Mutating a minibinder against an archaeal iron-molybdenum cofactor-binding protein

The target is an iron-molybdenum cofactor-binding protein from a Candidatus Bathyarchaeota archaeon, or possibly one domain of it.

Target sequence: MRIAIPTEGKRKLSNKVADTFSRTSKFTIVTIKDSKIDSVELISNPGETPERGAGPLAARALKENNVDLVLTGEMGPGAKNILDALNIEIKLVEQGKSVKEVVSPYIESG

Starting minibinder, 89 residues: SMIEKLEEFLEDFAEAFKNGDQENQEEVALNLIVAGEAFGKKKAVLEVVRKAERLLEAVKKGDKKAVRRAIRALEAVKKQGFEEVLVNN

The site is mostly helical. Target residues Pro56, Ile82, Ala85 and Leu86 offer nonpolar surface, with Arg60, Lys63, Glu64, Asn81 and the loop residue Arg52 adding charged and polar groups. The binder meets it with helices 1 and 2.

Every gain, loss or lack of change described here is a computational estimate, as is every structure. Each round mutates the binder, starting from the best design so far, and is compared with that design.

Round 1. Lys5Asn + Val34Glu. Lys5, in helix 1, rests on target Ala85, while Val34, in helix 2, sits among target Pro56, Arg60, Ile82 and Leu86. The pair is predicted to impair binding severely, and no reliable complex emerges. Burying a carboxylate among mostly nonpolar groups is a plausible cause, though the two mutations are not separated.

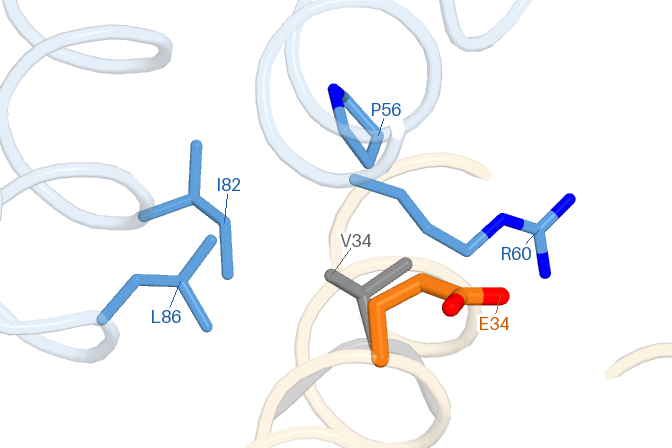
Val34Glu overlaid on the earlier design's pose, with the old side chain gray, the new one orange and target Pro56, Arg60, Ile82 and Leu86 blue. Dashes in these pictures mark polar contacts in a single prediction; some don't hold up in repeat predictions, and the text doesn't count them.

Round 2. Glu37Asp + Ala38Gly. In helix 2, Glu37 forms a salt bridge with target Arg60, and Ala38 lies against target Lys63. Predicted binding is greatly impaired, leaving the binder's placement uncertain. Aspartate may be too short to reach the arginine, and glycine may loosen the helix.

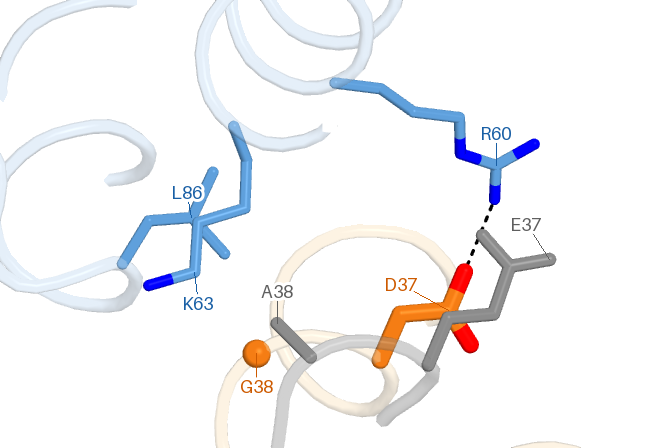
Glu37Asp + Ala38Gly with target Arg60, Lys63 and Leu86.

Round 3. Glu27Lys + Glu37Asp. Glu27, in helix 2, leans on target Pro56, and Glu37 pairs with target Arg60. Together the mutations are predicted to impair binding sharply. Lys27 still meets the proline, but Asp37 has no lasting partner and Ala38 loses target Lys63. The missing salt bridge, the charge reversal at position 27 or both could be responsible.

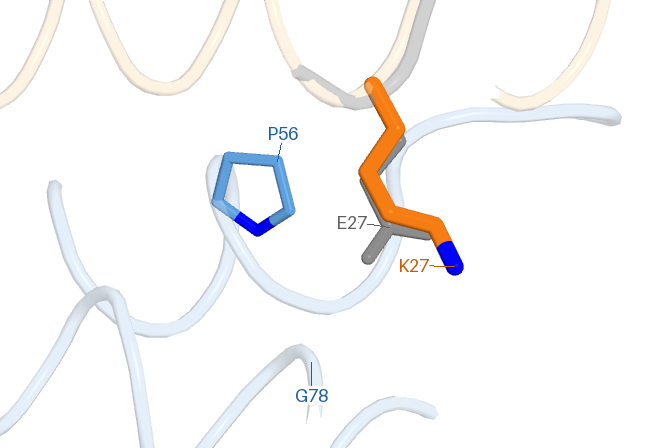
Glu27Lys with target Pro56 and Gly78.

Round 4. Asp12His + Glu37Trp. Asp12, in helix 1, only grazes target Asn81, whereas Glu37 holds the bridge to target Arg60. The prediction is heavily impaired binding, with no dependable pose. Tryptophan cannot replace the negative charge, which may explain the loss, but the histidine could contribute.

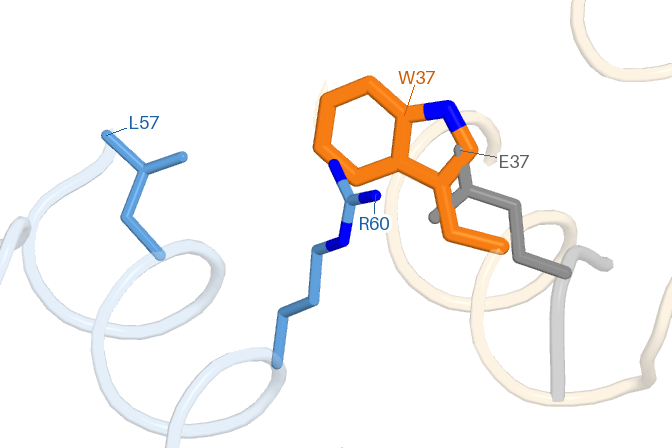
Glu37Trp with target Leu57 and Arg60.

Round 5. Asn31Phe + Phe39Tyr. Both lie in helix 2, where Asn31 fits against target Pro56 and Ile82 and Phe39 brushes target Ala85. This combination is predicted to impair binding greatly. The complex is too uncertain to assign contacts, although a phenyl ring may be too large for the space asparagine occupies.

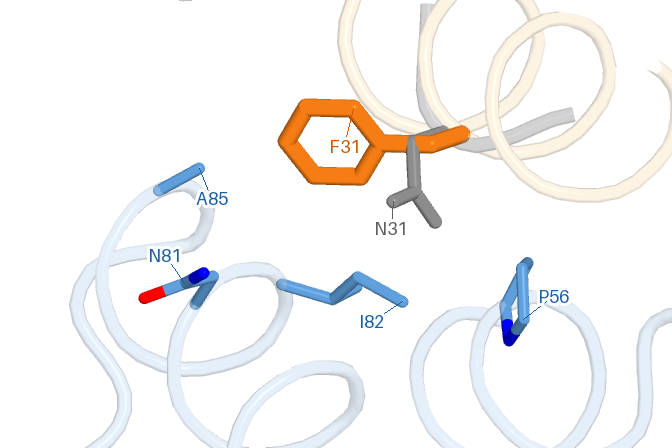
Asn31Phe with target Pro56, Asn81, Ile82 and Ala85.

Round 6. Asn31Ile. The asparagine beside target Pro56 and Ile82 now changes alone. Modelled binding is severely impaired. Ile31 keeps both contacts, and binder Leu30 and Phe39 gain target Leu57 and Ala85, respectively. However, binder Phe9 loses target Ile82 and binder Val34 loses target Leu86, suggesting a shift into a poorer fit.

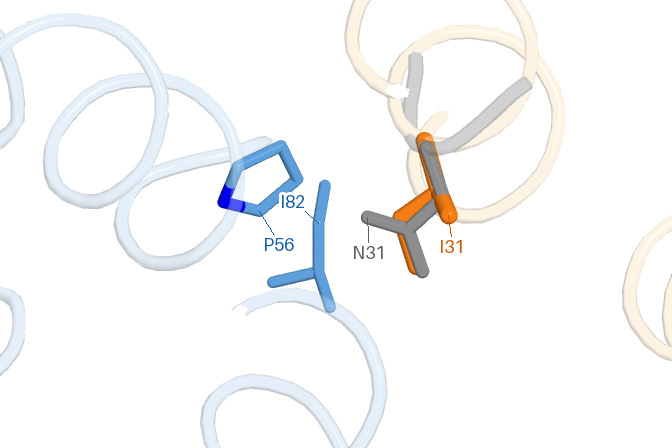
Asn31Ile with target Pro56 and Ile82.

Round 7. Asn31Val. A smaller nonpolar residue replaces the same asparagine next to target Pro56 and Ile82. It too is predicted to impair binding sharply. Val31 retains both neighbours, while binder Ala38 parts from target Lys63. These contacts explain little; the position may need asparagine's polar amide or its particular shape.

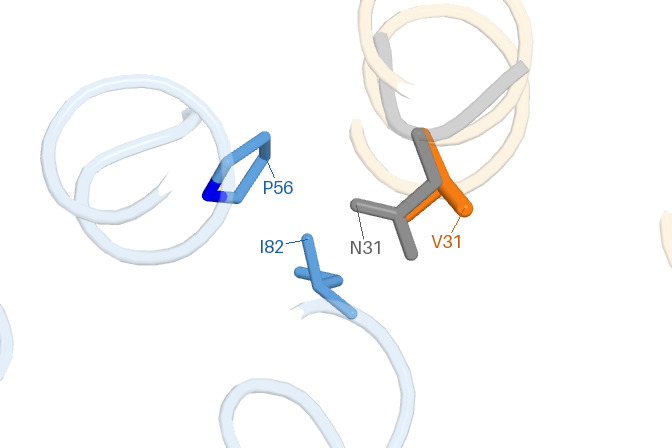
Asn31Val with target Pro56 and Ile82.

Round 8. Leu30Tyr + Glu37Trp. Along helix 2, Leu30 covers target Pro56 and Glu37 bridges to target Arg60. The two aromatics are predicted to impair binding heavily, and the binder finds no convincing position. Crowding and the loss of the charge pair are both possible reasons.

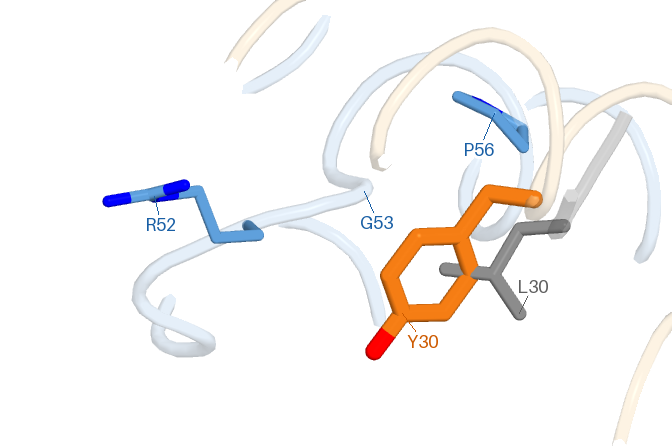
Leu30Tyr with target Arg52, Gly53 and Pro56.

Round 9. Val34Ala. This trims the side chain nestled among target Pro56, Arg60, Ile82 and Leu86. Computed binding is greatly impaired, and no trustworthy pose remains. Since only two methyl groups are removed, the valine probably fills a hollow on which the surrounding interface depends.

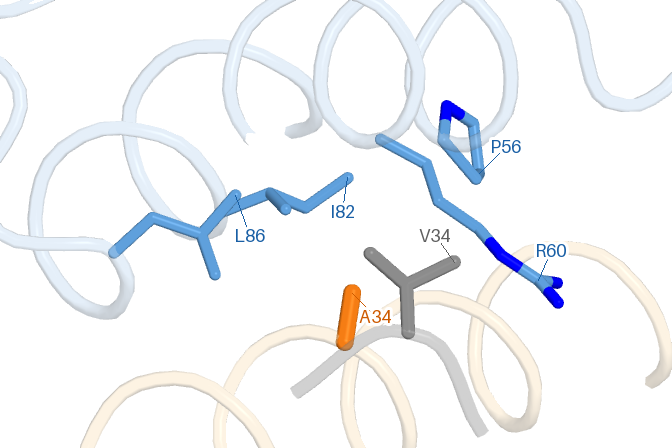
Val34Ala with target Pro56, Arg60, Ile82 and Leu86.

Round 10. Ala35Val + Val67Ile. Ala35, in helix 2, skims target Ile82, Ala85 and Leu86, while Val67, in helix 4, has no regular target contact. Predicted binding is essentially unchanged, and the pair is not kept. Val35 touches the same residues just as lightly, perhaps lacking the reach to do more, and Ile67 stays off the interface.

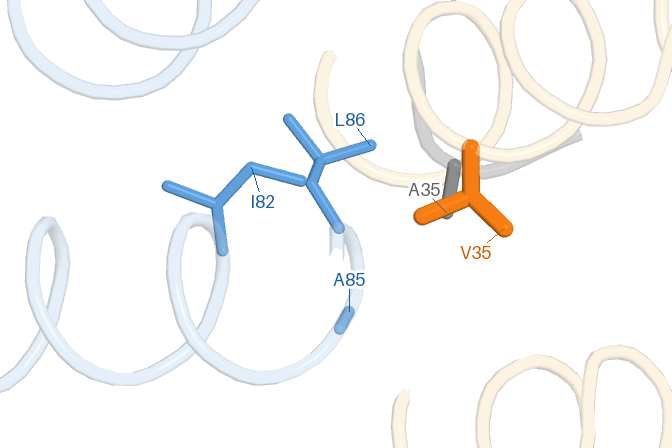
Ala35Val with target Ile82, Ala85 and Leu86.

Round 11. Val49Lys. Val49 lies in helix 3, without a stable target contact. The mutation is predicted to impair binding. Lys49 finds no target partner either, so the contacts offer no explanation. A charge here might disturb the packing of the binder's own helices.

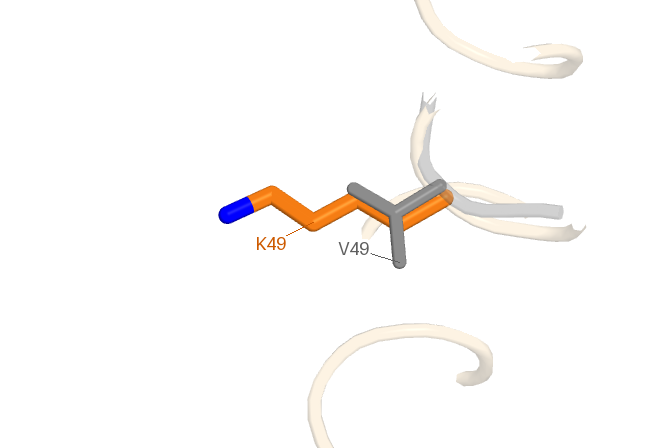
Val49Lys, with no target residue near enough to draw.

Round 12. Lys5Arg. The lysine resting on target Ala85 gives way to another long, positive side chain. Binding is predicted to stay about the same, so the starting sequence remains the best design so far. Arg5 reaches target Asp84 as well as Ala85, but the extra contact apparently adds little.

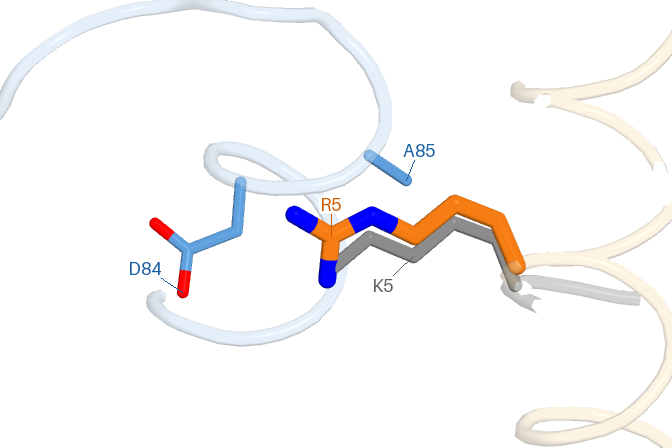
Lys5Arg with target Asp84 and Ala85.

Round 13. Val77Ile. Val77, in helix 4, makes no sustained contact with the target. Adding one carbon is predicted to improve binding, and this becomes the best design so far. Ile77 also lies outside the interface, so any benefit is presumably indirect, perhaps through better packing within the binder.

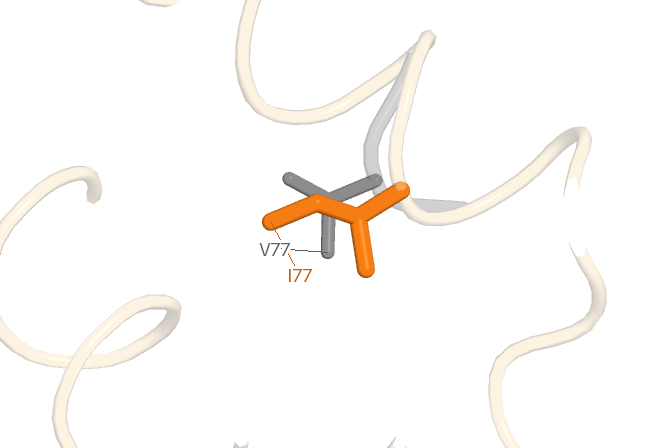
Val77Ile, with no target residue within drawing range.

Round 14. Glu8Gln + Val28Ile. Neither Glu8 in helix 1 nor Val28 in helix 2 consistently touches the target. Predicted binding improves, and both mutations are carried forward with Val77Ile. Neither new residue gains a target partner, and binder Ala38 slips away from target Lys63, so contacts do not account for the gain. Reduced negative charge or altered internal packing might.

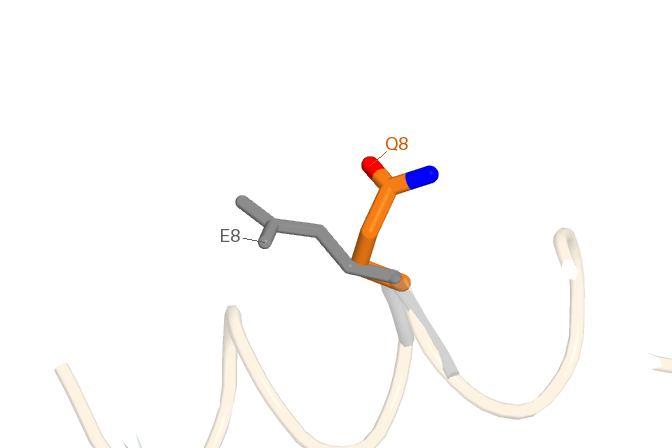
Glu8Gln, with no target residue close enough to show.

Round 15. Leu30Ile + Val34Ser. Leu30 now lies over target Gly53 and Pro56, and Val34 still meets target Pro56, Arg60, Ile82 and Leu86. The pair is predicted to impair binding severely, with no well-defined complex. A small polar serine probably fills the valine's hollow poorly, consistent with round 9, though Ile30 may share the blame.

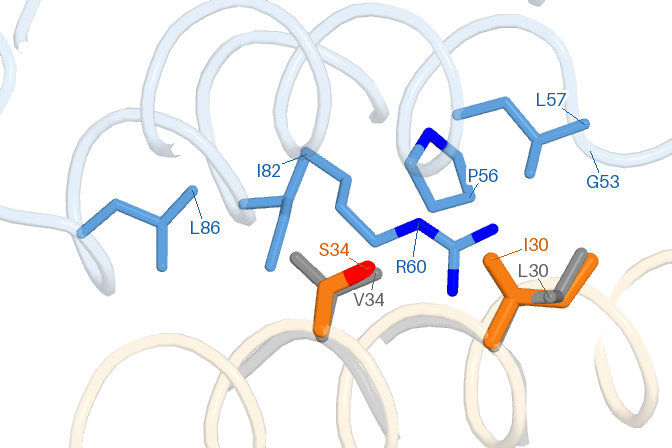
Leu30Ile + Val34Ser overlaid on the earlier design's pose, with target Gly53, Pro56, Leu57, Arg60, Ile82 and Leu86.

Round 16. Gln22Asn + Ala38Leu. Toward opposite ends of helix 2, Gln22 grazes target Arg52 and Ala38 lightly touches target Lys63 and Leu86. The computed effect is impaired binding. Asn22 loses its faint contact, while Leu38 presses against both target neighbours. The added bulk may hinder seating, or the shortening at position 22 may outweigh any gain.

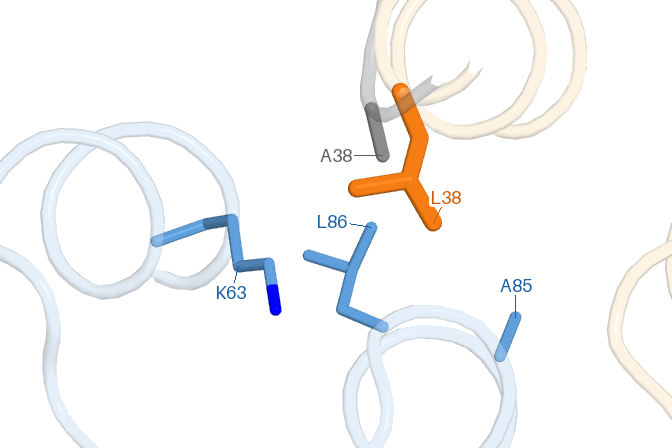
Ala38Leu with target Lys63, Ala85 and Leu86.

Round 17. Phe9Met. From helix 1, the ring of Phe9 spans target Asn81, Ile82 and Ala85. Methionine is predicted to impair binding greatly. It makes only glancing contact with target Ile82 and Ala85, suggesting that a thin, flexible chain cannot cover this patch as a broad ring does.

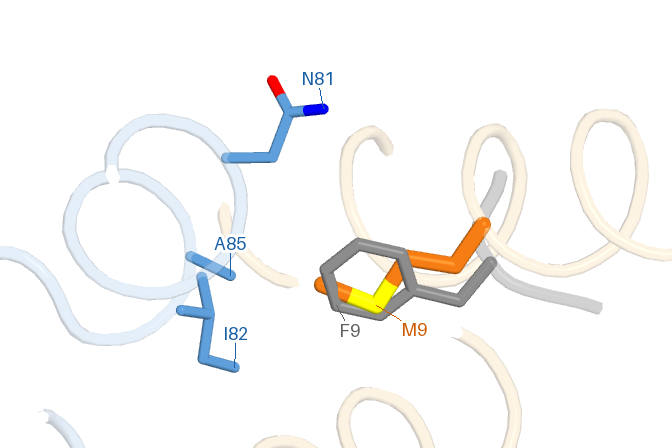
Phe9Met with target Asn81, Ile82 and Ala85.

Round 18. Glu27Ser. This shortens the side chain lying against target Pro56. Modelled binding is impaired. Ser27 scarcely reaches the proline, so glutamate's methylene groups probably provide useful packing, although its charge may matter too.

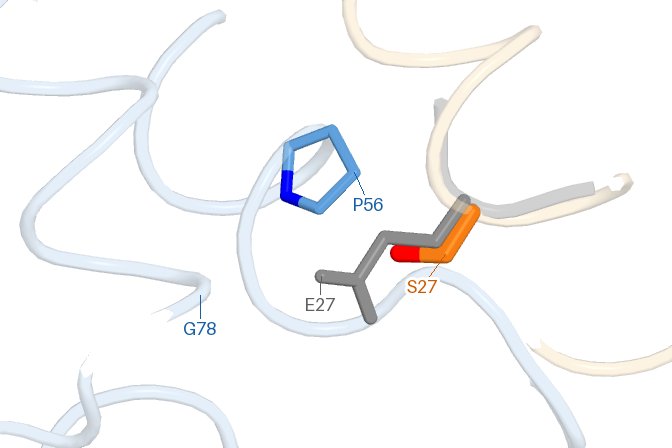
Glu27Ser with target Pro56 and Gly78.

Round 19. Ala35Leu. In the best design so far, Ala35 just brushes target Ile82 and Leu86. Leucine is predicted to improve binding and is kept. Leu35 settles against target Ala85, and binder Glu23 gains a salt bridge with target Arg52. Leucine seems to span a gap that alanine and valine leave open, possibly adjusting how helix 2 sits.

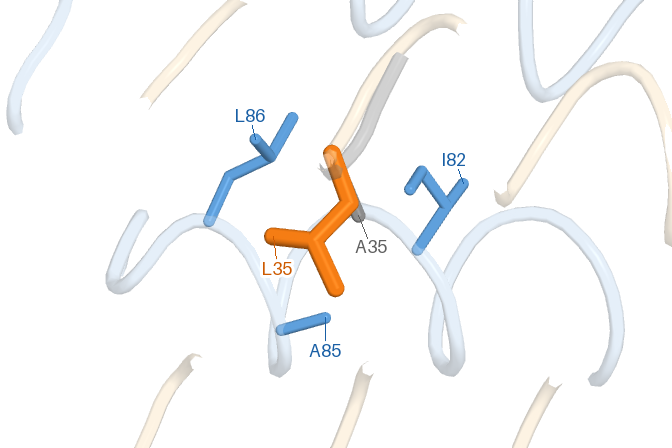
Ala35Leu with target Ile82, Ala85 and Leu86.

The best design overall carries Glu8Gln + Val28Ile + Ala35Leu + Val77Ile. Together these are predicted to improve binding greatly over the start, and the interface is modelled with confidence.

Final sequence: SMIEKLEQFLEDFAEAFKNGDQENQEEIALNLIVLGEAFGKKKAVLEVVRKAERLLEAVKKGDKKAVRRAIRALEAIKKQGFEEVLVNN

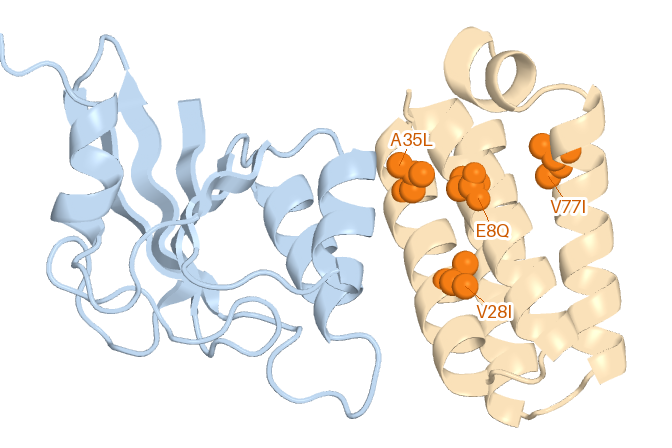
The final complex, with the target pale blue, the binder pale orange and side chains that differ from the start as orange spheres.

For this target, the predictions favor a closely fitted nonpolar centre. Binder position 34 suits valine, set among target Pro56, Arg60, Ile82 and Leu86. Position 9 prefers a phenyl ring to methionine over target Asn81, Ile82 and Ala85, and position 35 benefits from leucine's reach to target Ala85. Binder Glu27 and Leu30 cover target Pro56, while position 31 does best as asparagine despite lying against target Ile82.

Around this centre, the favored design meets target arginines with glutamates: binder Glu23 and Glu26 for Arg52, and binder Glu37 for Arg60, even with target Glu64 nearby. Support here is less direct, since the first two are never mutated and Glu37 changes only alongside other residues. Binder position 5 accepts lysine or arginine, and conservative changes away from the interface, such as Val77Ile, can help.

The predictions argue against shrinking binder Val34 or Glu27, making Asn31 nonpolar or placing lysine at position 49, and more tentatively against polar residues at 34 or replacing Glu37. They favor added bulk where it appears to close a gap while leaving the central packing intact.